# Side-chain changes in a minibinder against a halobacterial output domain

The target was a halobacterial output domain-containing protein from Halalkalicoccus.

Target sequence: MATDSHSNPIHAPLSEEPVALRYSMDADETACEAVCRAVATVEDCSVLELAPIGEVIDTDSLDALFSPSHRDERYHLTLRYAGYEVVLHGDEITVLPVS

Starting sequence of the 94-residue binder: PPYVSPENRRRIREAAAILERPGVGREEVIAALRDIIEVLEGADEAEIRVLRRDLEAGARAAIEYVEREGDPEVRRLLRRVLKFMFKYGPAPPQ

Predicted starting complex, target first:
């Protein structure tokens, strides 16, 4: 199979893991805000048009885990939200379509 | 039993209307957001879901304000409002 290097780096292959967006959280931005803004950017809509993220995860817990004051960039969390797979790692968010 | 205080609904609608005004001043935005926070902090989940519907246009306007002006204090206050809206979806109409 000769498709291993035809387009992009491994983290953004078109046919295997099409990354819709990579988003870096600001120091003052909460994780919930960042996830909602990242997905809203992909959807080209307002964050207020998305399903509330609180239906998927406890918002206080997510914000605490990825708080800038933690400084632990080794945490890795994957969640499904609004029809996307959302990966949080340190201060970075990756939005991937789910099939 | 009432699920939405008429006073809370009035306060949310007044604050949202201020946020929706073109050319709204910074101090008015701050005062409106603080009023919204105070109402939402005192409300239970069922009431918040109803008030969220009344607040949506004002919250959208406040988002646009922060994107345009970049004011860190307004962003901080807006973040507190949005946390309620991210947590709870709007109540169904009627």
């Amino acid at each position: 199979m000769a498709t291993d290097s035809h387009s992009n780096p491994i983290h953004a292959p078109l046919s295997e893991e099409p990354v819709a967006l990579r988003y870096s959280m600001d120091a003052d931005e909460t994780a919930c805000e960042a996830v909602c803004r990242a997905v809203a950017t992909v959807e080209d809509c307002s964050v207020l048009e998305l399903a509330p993220i609180g239906e998927v995860i406890d918002t206080d817990s997510l914000d605490a885990l990825f708080s800038p004051s933690h400084r632990d960039e080794r945490y890795h969390l994957t969640l499904r939200y609004a029809g996307y797979e959302v990966v949080l790692h340190g201060d970075e968010i990756t939005v991937l379509p789910v099939s | 039993p009432p699920y939405v205080s008429p006073e809370n609904r009035r306060r949310i609608r007044e604050a949202a209307a201020i946020l929706e005004r073109p050319g709204v001043g910074r101090e008015e935005v701050i005062a409106a957001l603080r009023d919204i926070i105070e109402v939402l902090e005192g409300a239970d989940e069922a009431e918040i879901r109803v008030l969220r519907r009344d607040l949506e246009a004002g919250a959208r306007a406040a988002i646009e304000y922060v994107e345009r002006e970049g004011d860190p204090e307004v962003r901080r206050l807006l973040r507190r409002v949005l946390k309620f809206m991210f947590k709870y979806g709007p109540a169904p109409p009627q």

Every structure and effect reported here came from computational prediction, and none was measured.

1. The model indicated that the binder changes E56->K and M85->F together strengthened the interface. On helix 3, E56 had only grazed target L48, whereas K56 lay against it and formed a salt bridge with target E49. On helix 4, F85 kept the methionine's contact with target L48, which binder A59 now also met. The charge reversal plausibly helped, although neither change was tested alone. This variant became the template, the design on which further changes were made.

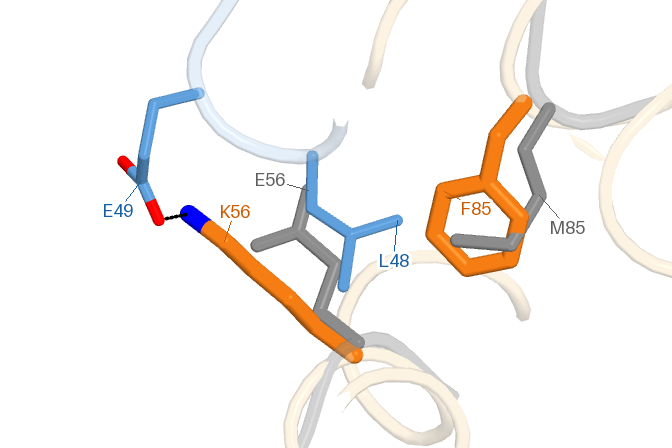
M85->F and E56->K beside target L48 and E49, with old side chains in gray, new ones in orange and target residues in blue. Only one of the repeated predictions is pictured each time, with dashes for its possible hydrogen bonds; only those that persist from model to model count as bonds in the text.

2. In the F85->Y variant, predicted recognition of the target was poorer. Both rings rested against target L48, so the contacts did not reveal why the added hydroxyl was costly in this setting. The template kept F85.

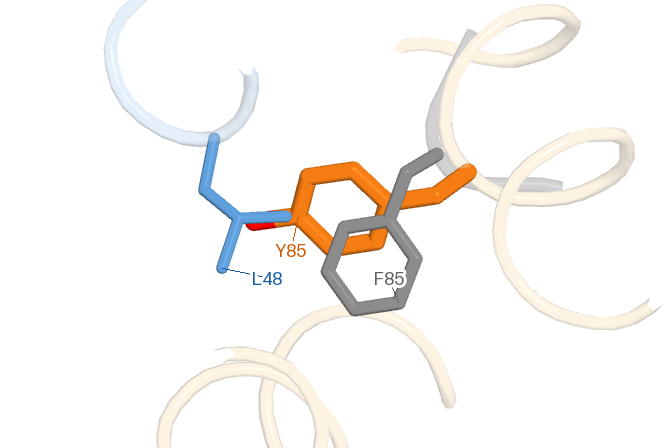
F85->Y beside target L48.

3. The combination of R79->Q, F86->S and Y88->F, all on helix 4, was expected to weaken binding greatly. In the template, R79 bonded to the backbone of target D28 and paired with target E33, F86 nestled against target E33, C36 and V47, and Y88 brushed target P52. The variant could not be placed reliably on the target and was discarded, with no single change identifiable as the cause.

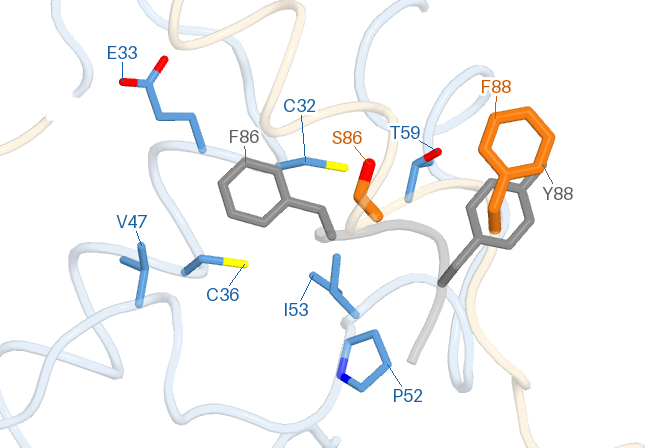
F86->S and Y88->F overlaid on the template's pose, near target E33, C36, V47 and P52.

4. For the F86->G variant, the modelled interface was far worse, and no dependable binding arrangement emerged. Besides its ring contacts, F86 had made backbone hydrogen bonds with target I53 and G54. Glycine could in principle make the same bonds, which suggested that the side chain was needed to seat this segment, although glycine may also have loosened the helix. F86 was retained.

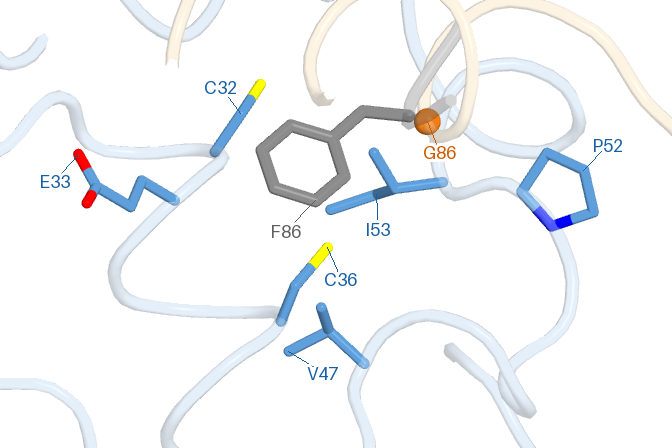
F86->G among target C32, E33, C36, V47, P52 and I53.

5. The variant carrying P1->S, R75->A and F85->Y was predicted to be a severely impaired binder and was set aside. Binder position 1, in a loop, had no stable contact before or after, and Y85 still met target L48. On helix 4, A75 lost the arginine's salt bridge to target D28. That loss may explain why the result was worse than for F85->Y alone.

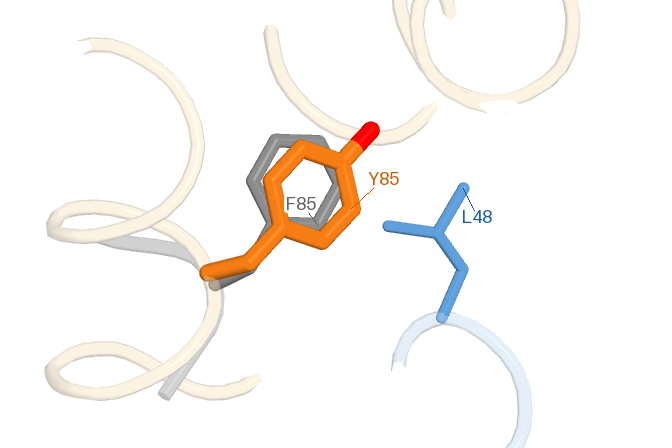
The F85->Y change of this variant, with target L48.

6. According to the model, R60->F, L82->A and F86->I greatly weakened the interface, leaving the binder's position uncertain. The changes removed a helix 3 salt bridge from R60 to target E49, shortened a leucine that lightly touched target L48, and replaced the ring lying against target C36 and V47. Any of these could have contributed, and none was kept.

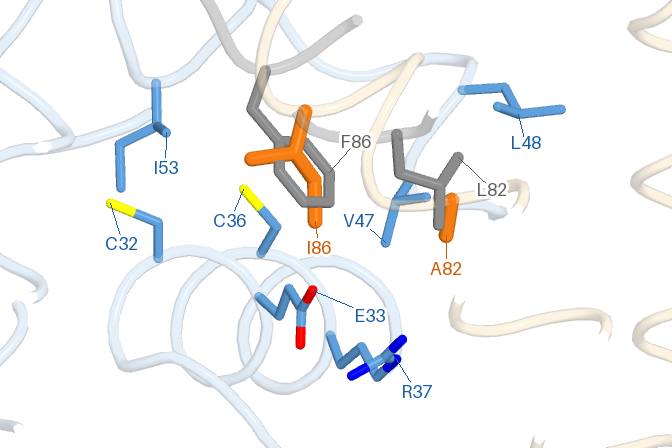
F86->I and L82->A near target E33, C36, V47 and L48.

7. With F85->I, computed recognition of the target declined, and the template stood. Isoleucine contacted target L48 as phenylalanine had. A smaller, β-branched side chain may have covered that leucine less well or suited the helix less, but the contacts did not settle the matter.

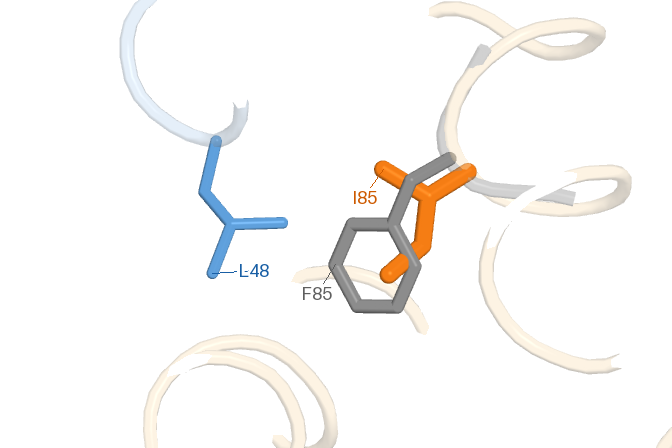
F85->I beside target L48.

8. Much weaker binding was expected from R79->N, F86->L and K87->H, which were not adopted. The template's R79 and F86 both engaged target E33, while K87 on helix 4 skimmed target P52, G54, T59 and D60. The variant gave no trustworthy complex, so its new contacts could not be read.

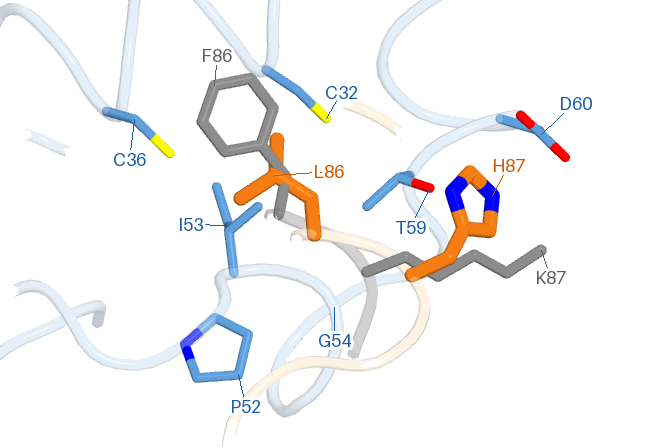
F86->L and K87->H overlaid on the template's pose, near target C36, G54, T59 and D60.

9. For the K87->Y variant, predicted binding was far worse. The tyrosine settled against target T59, which the lysine had only skimmed, but binder K83 lost its salt bridge to target D60. The bulky ring may therefore have gained its contact at the expense of a more valuable charge pair. The template was unchanged.

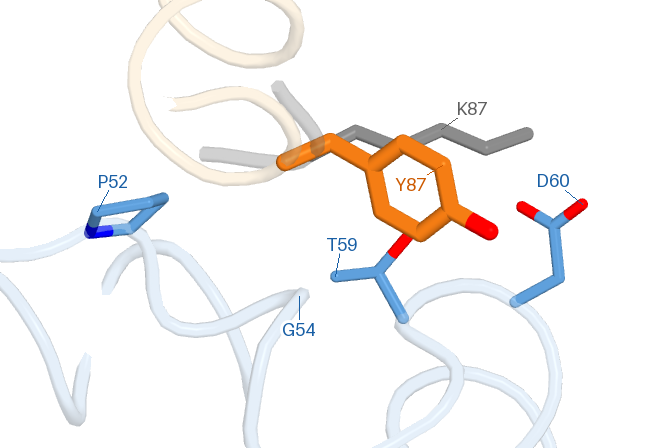
K87->Y with target P52, G54, T59 and D60.

10. The computed verdict on A59->Q was a much poorer binder. Both side chains at this helix 3 position contacted target L48. The likeliest reading was that alanine fitted a close approach to the target, leaving little room for a longer, polar glutamine. A59 stayed.

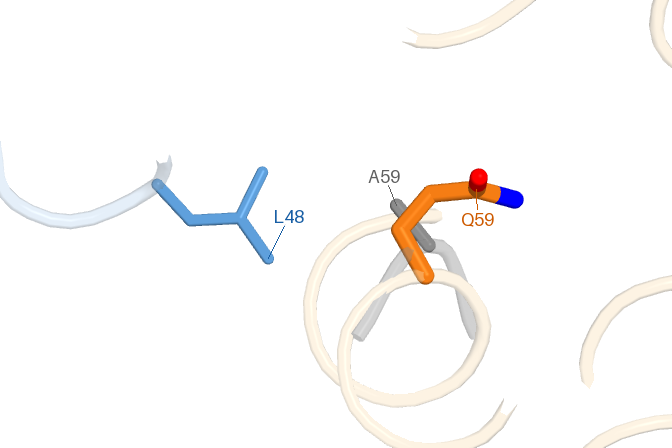
A59->Q beside target L48.

11. The model suggested that G42->E and R80->P left the interface about as it was. Neither position, on helices 2 and 4 respectively, made a lasting contact with the target before or after. Proline usually strains a helix, but no clear penalty appeared here. The changes were not carried forward.

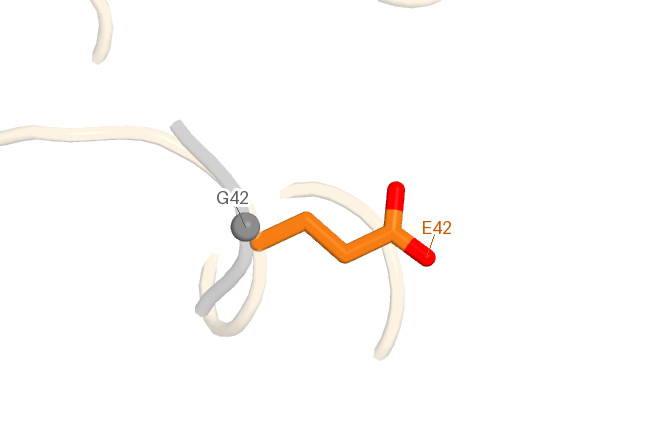
G42->E, with no target residue near enough to be drawn.

12. In the variant with R75->M and Y88->V, predicted recognition was far poorer, and the binder had no reliable placement. Methionine could not reproduce the salt bridge from R75 to target D28, and valine replaced a ring that had brushed target P52. As in variant 5, a large decline accompanied the loss of R75, but neither variant isolated it. The template kept both residues.

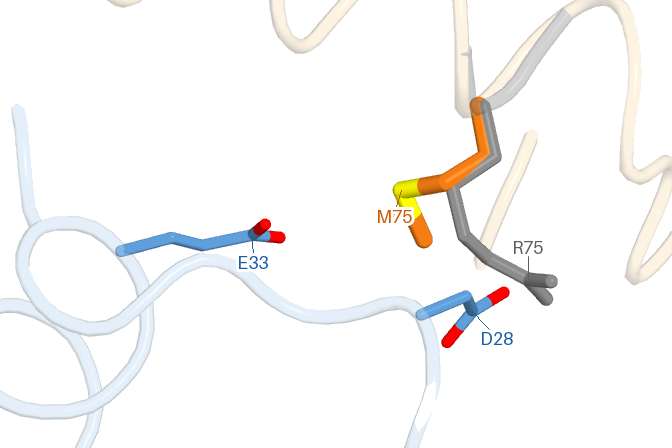
R75->M overlaid on the template's pose, with target D28 and E33.

13. K83->E was expected to weaken binding and was rejected. This helix 4 lysine had formed a salt bridge with target D60, whereas glutamate made only glancing contact with target T30. A positive charge appeared better suited to the acidic patch around target D60 and D63.

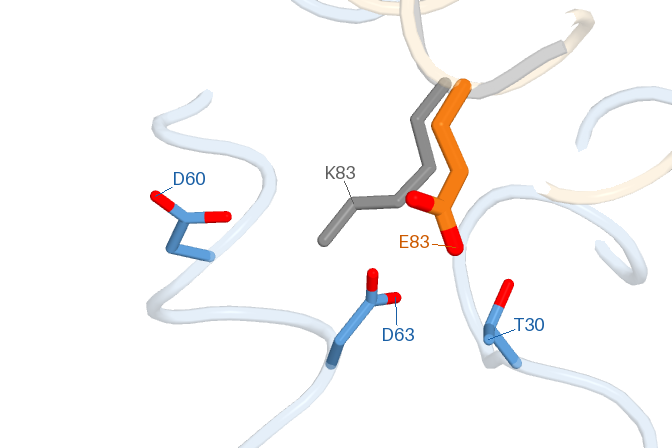
K83->E with target T30, D60 and D63.

14. For the variant combining R60->S, K87->F and Y88->I, the modelled interface was far worse. It gave up the arginine that paired with target E49, along with two side chains lightly touching the region around target P52. Without a credible bound arrangement the damage could not be apportioned, and the template remained.

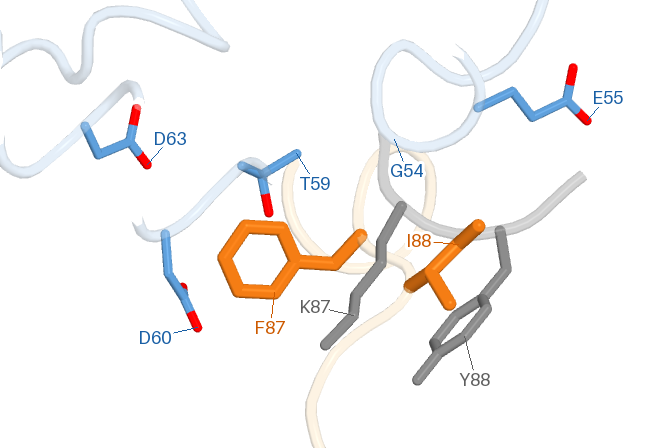
K87->F and Y88->I near target G54, E55, T59, D60 and D63.

15. F86->L alone was judged by the model to be a severely impaired binder. Leucine preserved the backbone hydrogen bonds to target I53 and G54 and still met target E33 and C36. It no longer reached target V47, however, and binder K83 lost its bridge to target D60. Hydrophobicity alone thus seemed insufficient without the reach and shape of the phenyl ring, which was retained.

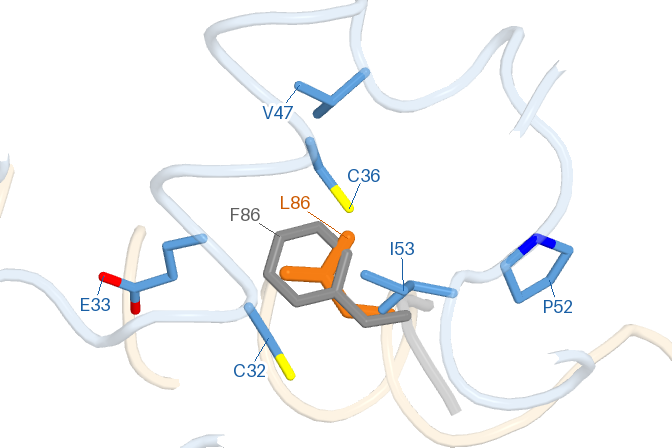
F86->L among target C32, E33, C36, V47, P52 and I53.

16. The model indicated that K83->N greatly weakened the interface, so K83 stayed. Asparagine lost the salt bridge to target D60 and scarcely reached target T30 and E33. Since this neutral residue fared no better than glutamate, the loss of the long, positive lysine explained the two results more readily than charge repulsion did.

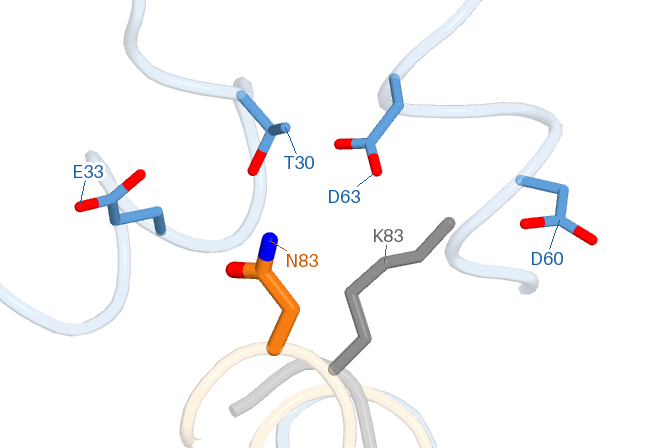
K83->N with target T30, E33, D60 and D63.

17. With F86->N and Y88->M, computed recognition was far poorer, and the variant was dropped. No well-defined complex remained to compare with the contacts of F86 around target C36 or of Y88 at target P52. A polar amide was probably a poor substitute for F86, in line with the single changes there, although Y88->M may have added to the loss.

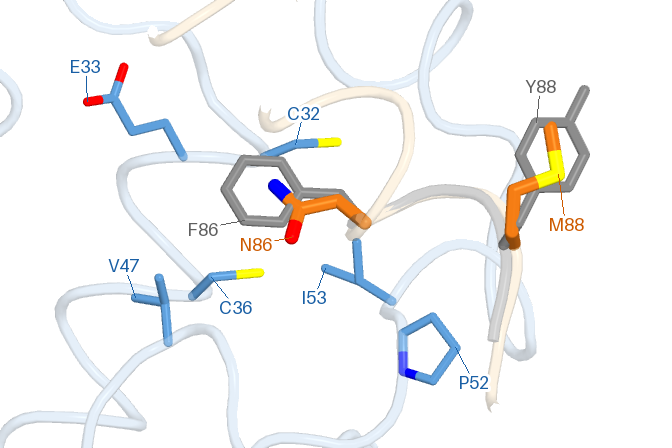
F86->N and Y88->M overlaid on the template's pose, near target C36, V47 and P52.

18. Together, A46->E, R52->L and F85->Y were expected to strengthen binding, and all three entered the template. On helix 3, position 46 had no stable target contact in either form, and L52 gave up the arginine's faint contact with target L48. Y85 lay against that leucine as F85 had. Because F85->Y alone had been unfavorable, one or both helix 3 changes presumably mattered, but the contacts did not show how.

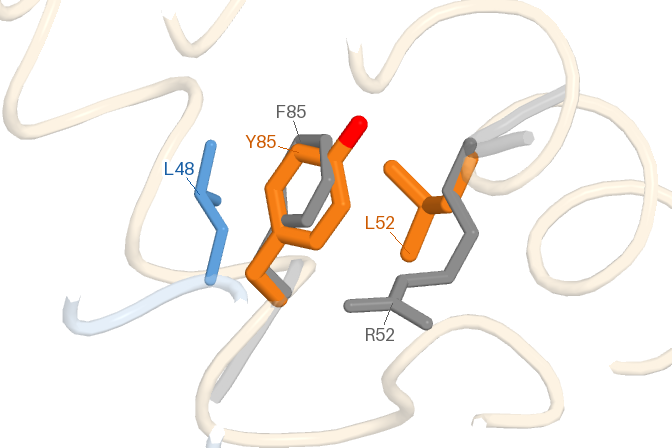
F85->Y and R52->L with target L48.

19. For the K87->T variant, predicted binding was better than for the new template, and the change was kept. In place of the lysine's loose contacts, threonine formed a hydrogen bond with target T59, and binder K83 now also leaned against that residue. Unlike tyrosine, this short hydroxyl-bearing side chain apparently engaged target T59 while leaving room for K83.

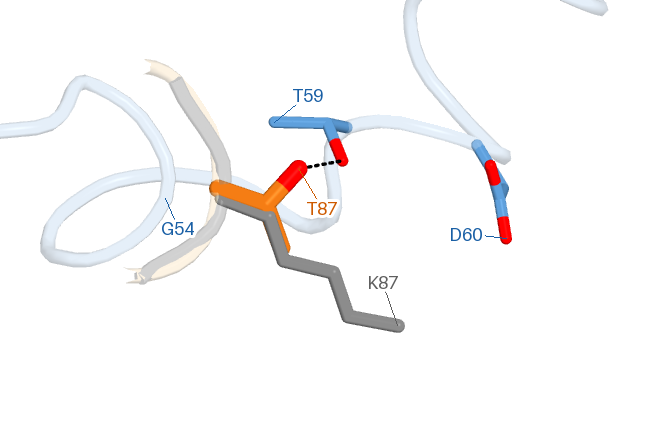
K87->T with target G54, T59 and D60.

Variant 19 was the best design overall, carrying A46->E, R52->L, E56->K, M85->Y and K87->T relative to the start. Its interface was modelled with confidence and was predicted to be far better than the original.

Final sequence: PPYVSPENRRRIREAAAILERPGVGREEVIAALRDIIEVLEGADEEEIRVLLRDLKAGARAAIEYVEREGDPEVRRLLRRVLKFYFTYGPAPPQ

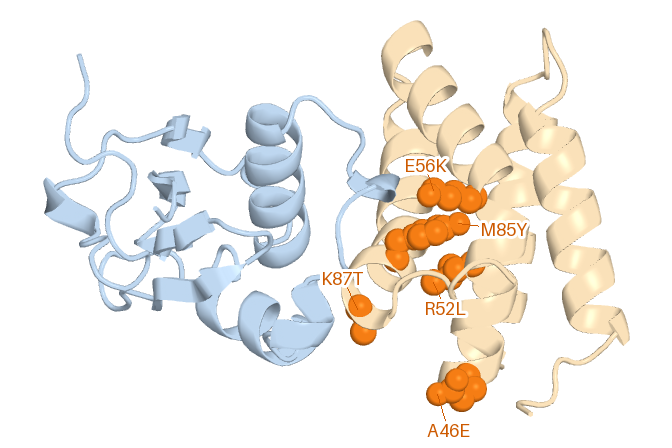
The final complex, with the target in pale blue, the binder in pale orange and side chains that differ from the start as orange spheres.

The predictions favored a binder anchored by phenylalanine at position 86, with its ring against target C32, E33, C36 and V47 and its backbone bonded to target I53 and G54. Beside this anchor, binder L82 met target V47, while K56, a small A59, I63 and an aromatic residue at 85 surrounded target L48. Tyrosine at 85 was favored only in company with A46->E and R52->L.

Around these nonpolar contacts, the favored design set positive side chains against the target's acids: K56 and R60 against target E49, R79 against target E33, and K83 against target D60 and D63. Of these, only K83 was tested by single changes. R75 also seemed worth keeping, although its bridge to target D28 was not among the final contacts. Binder position 87 did best with a small hydrogen-bonding partner for target T59. The predictions disfavored replacing F86, even with leucine, removing the positive charge at 83, placing isoleucine at 85 or glutamine at 59, and introducing a bulky ring at 87.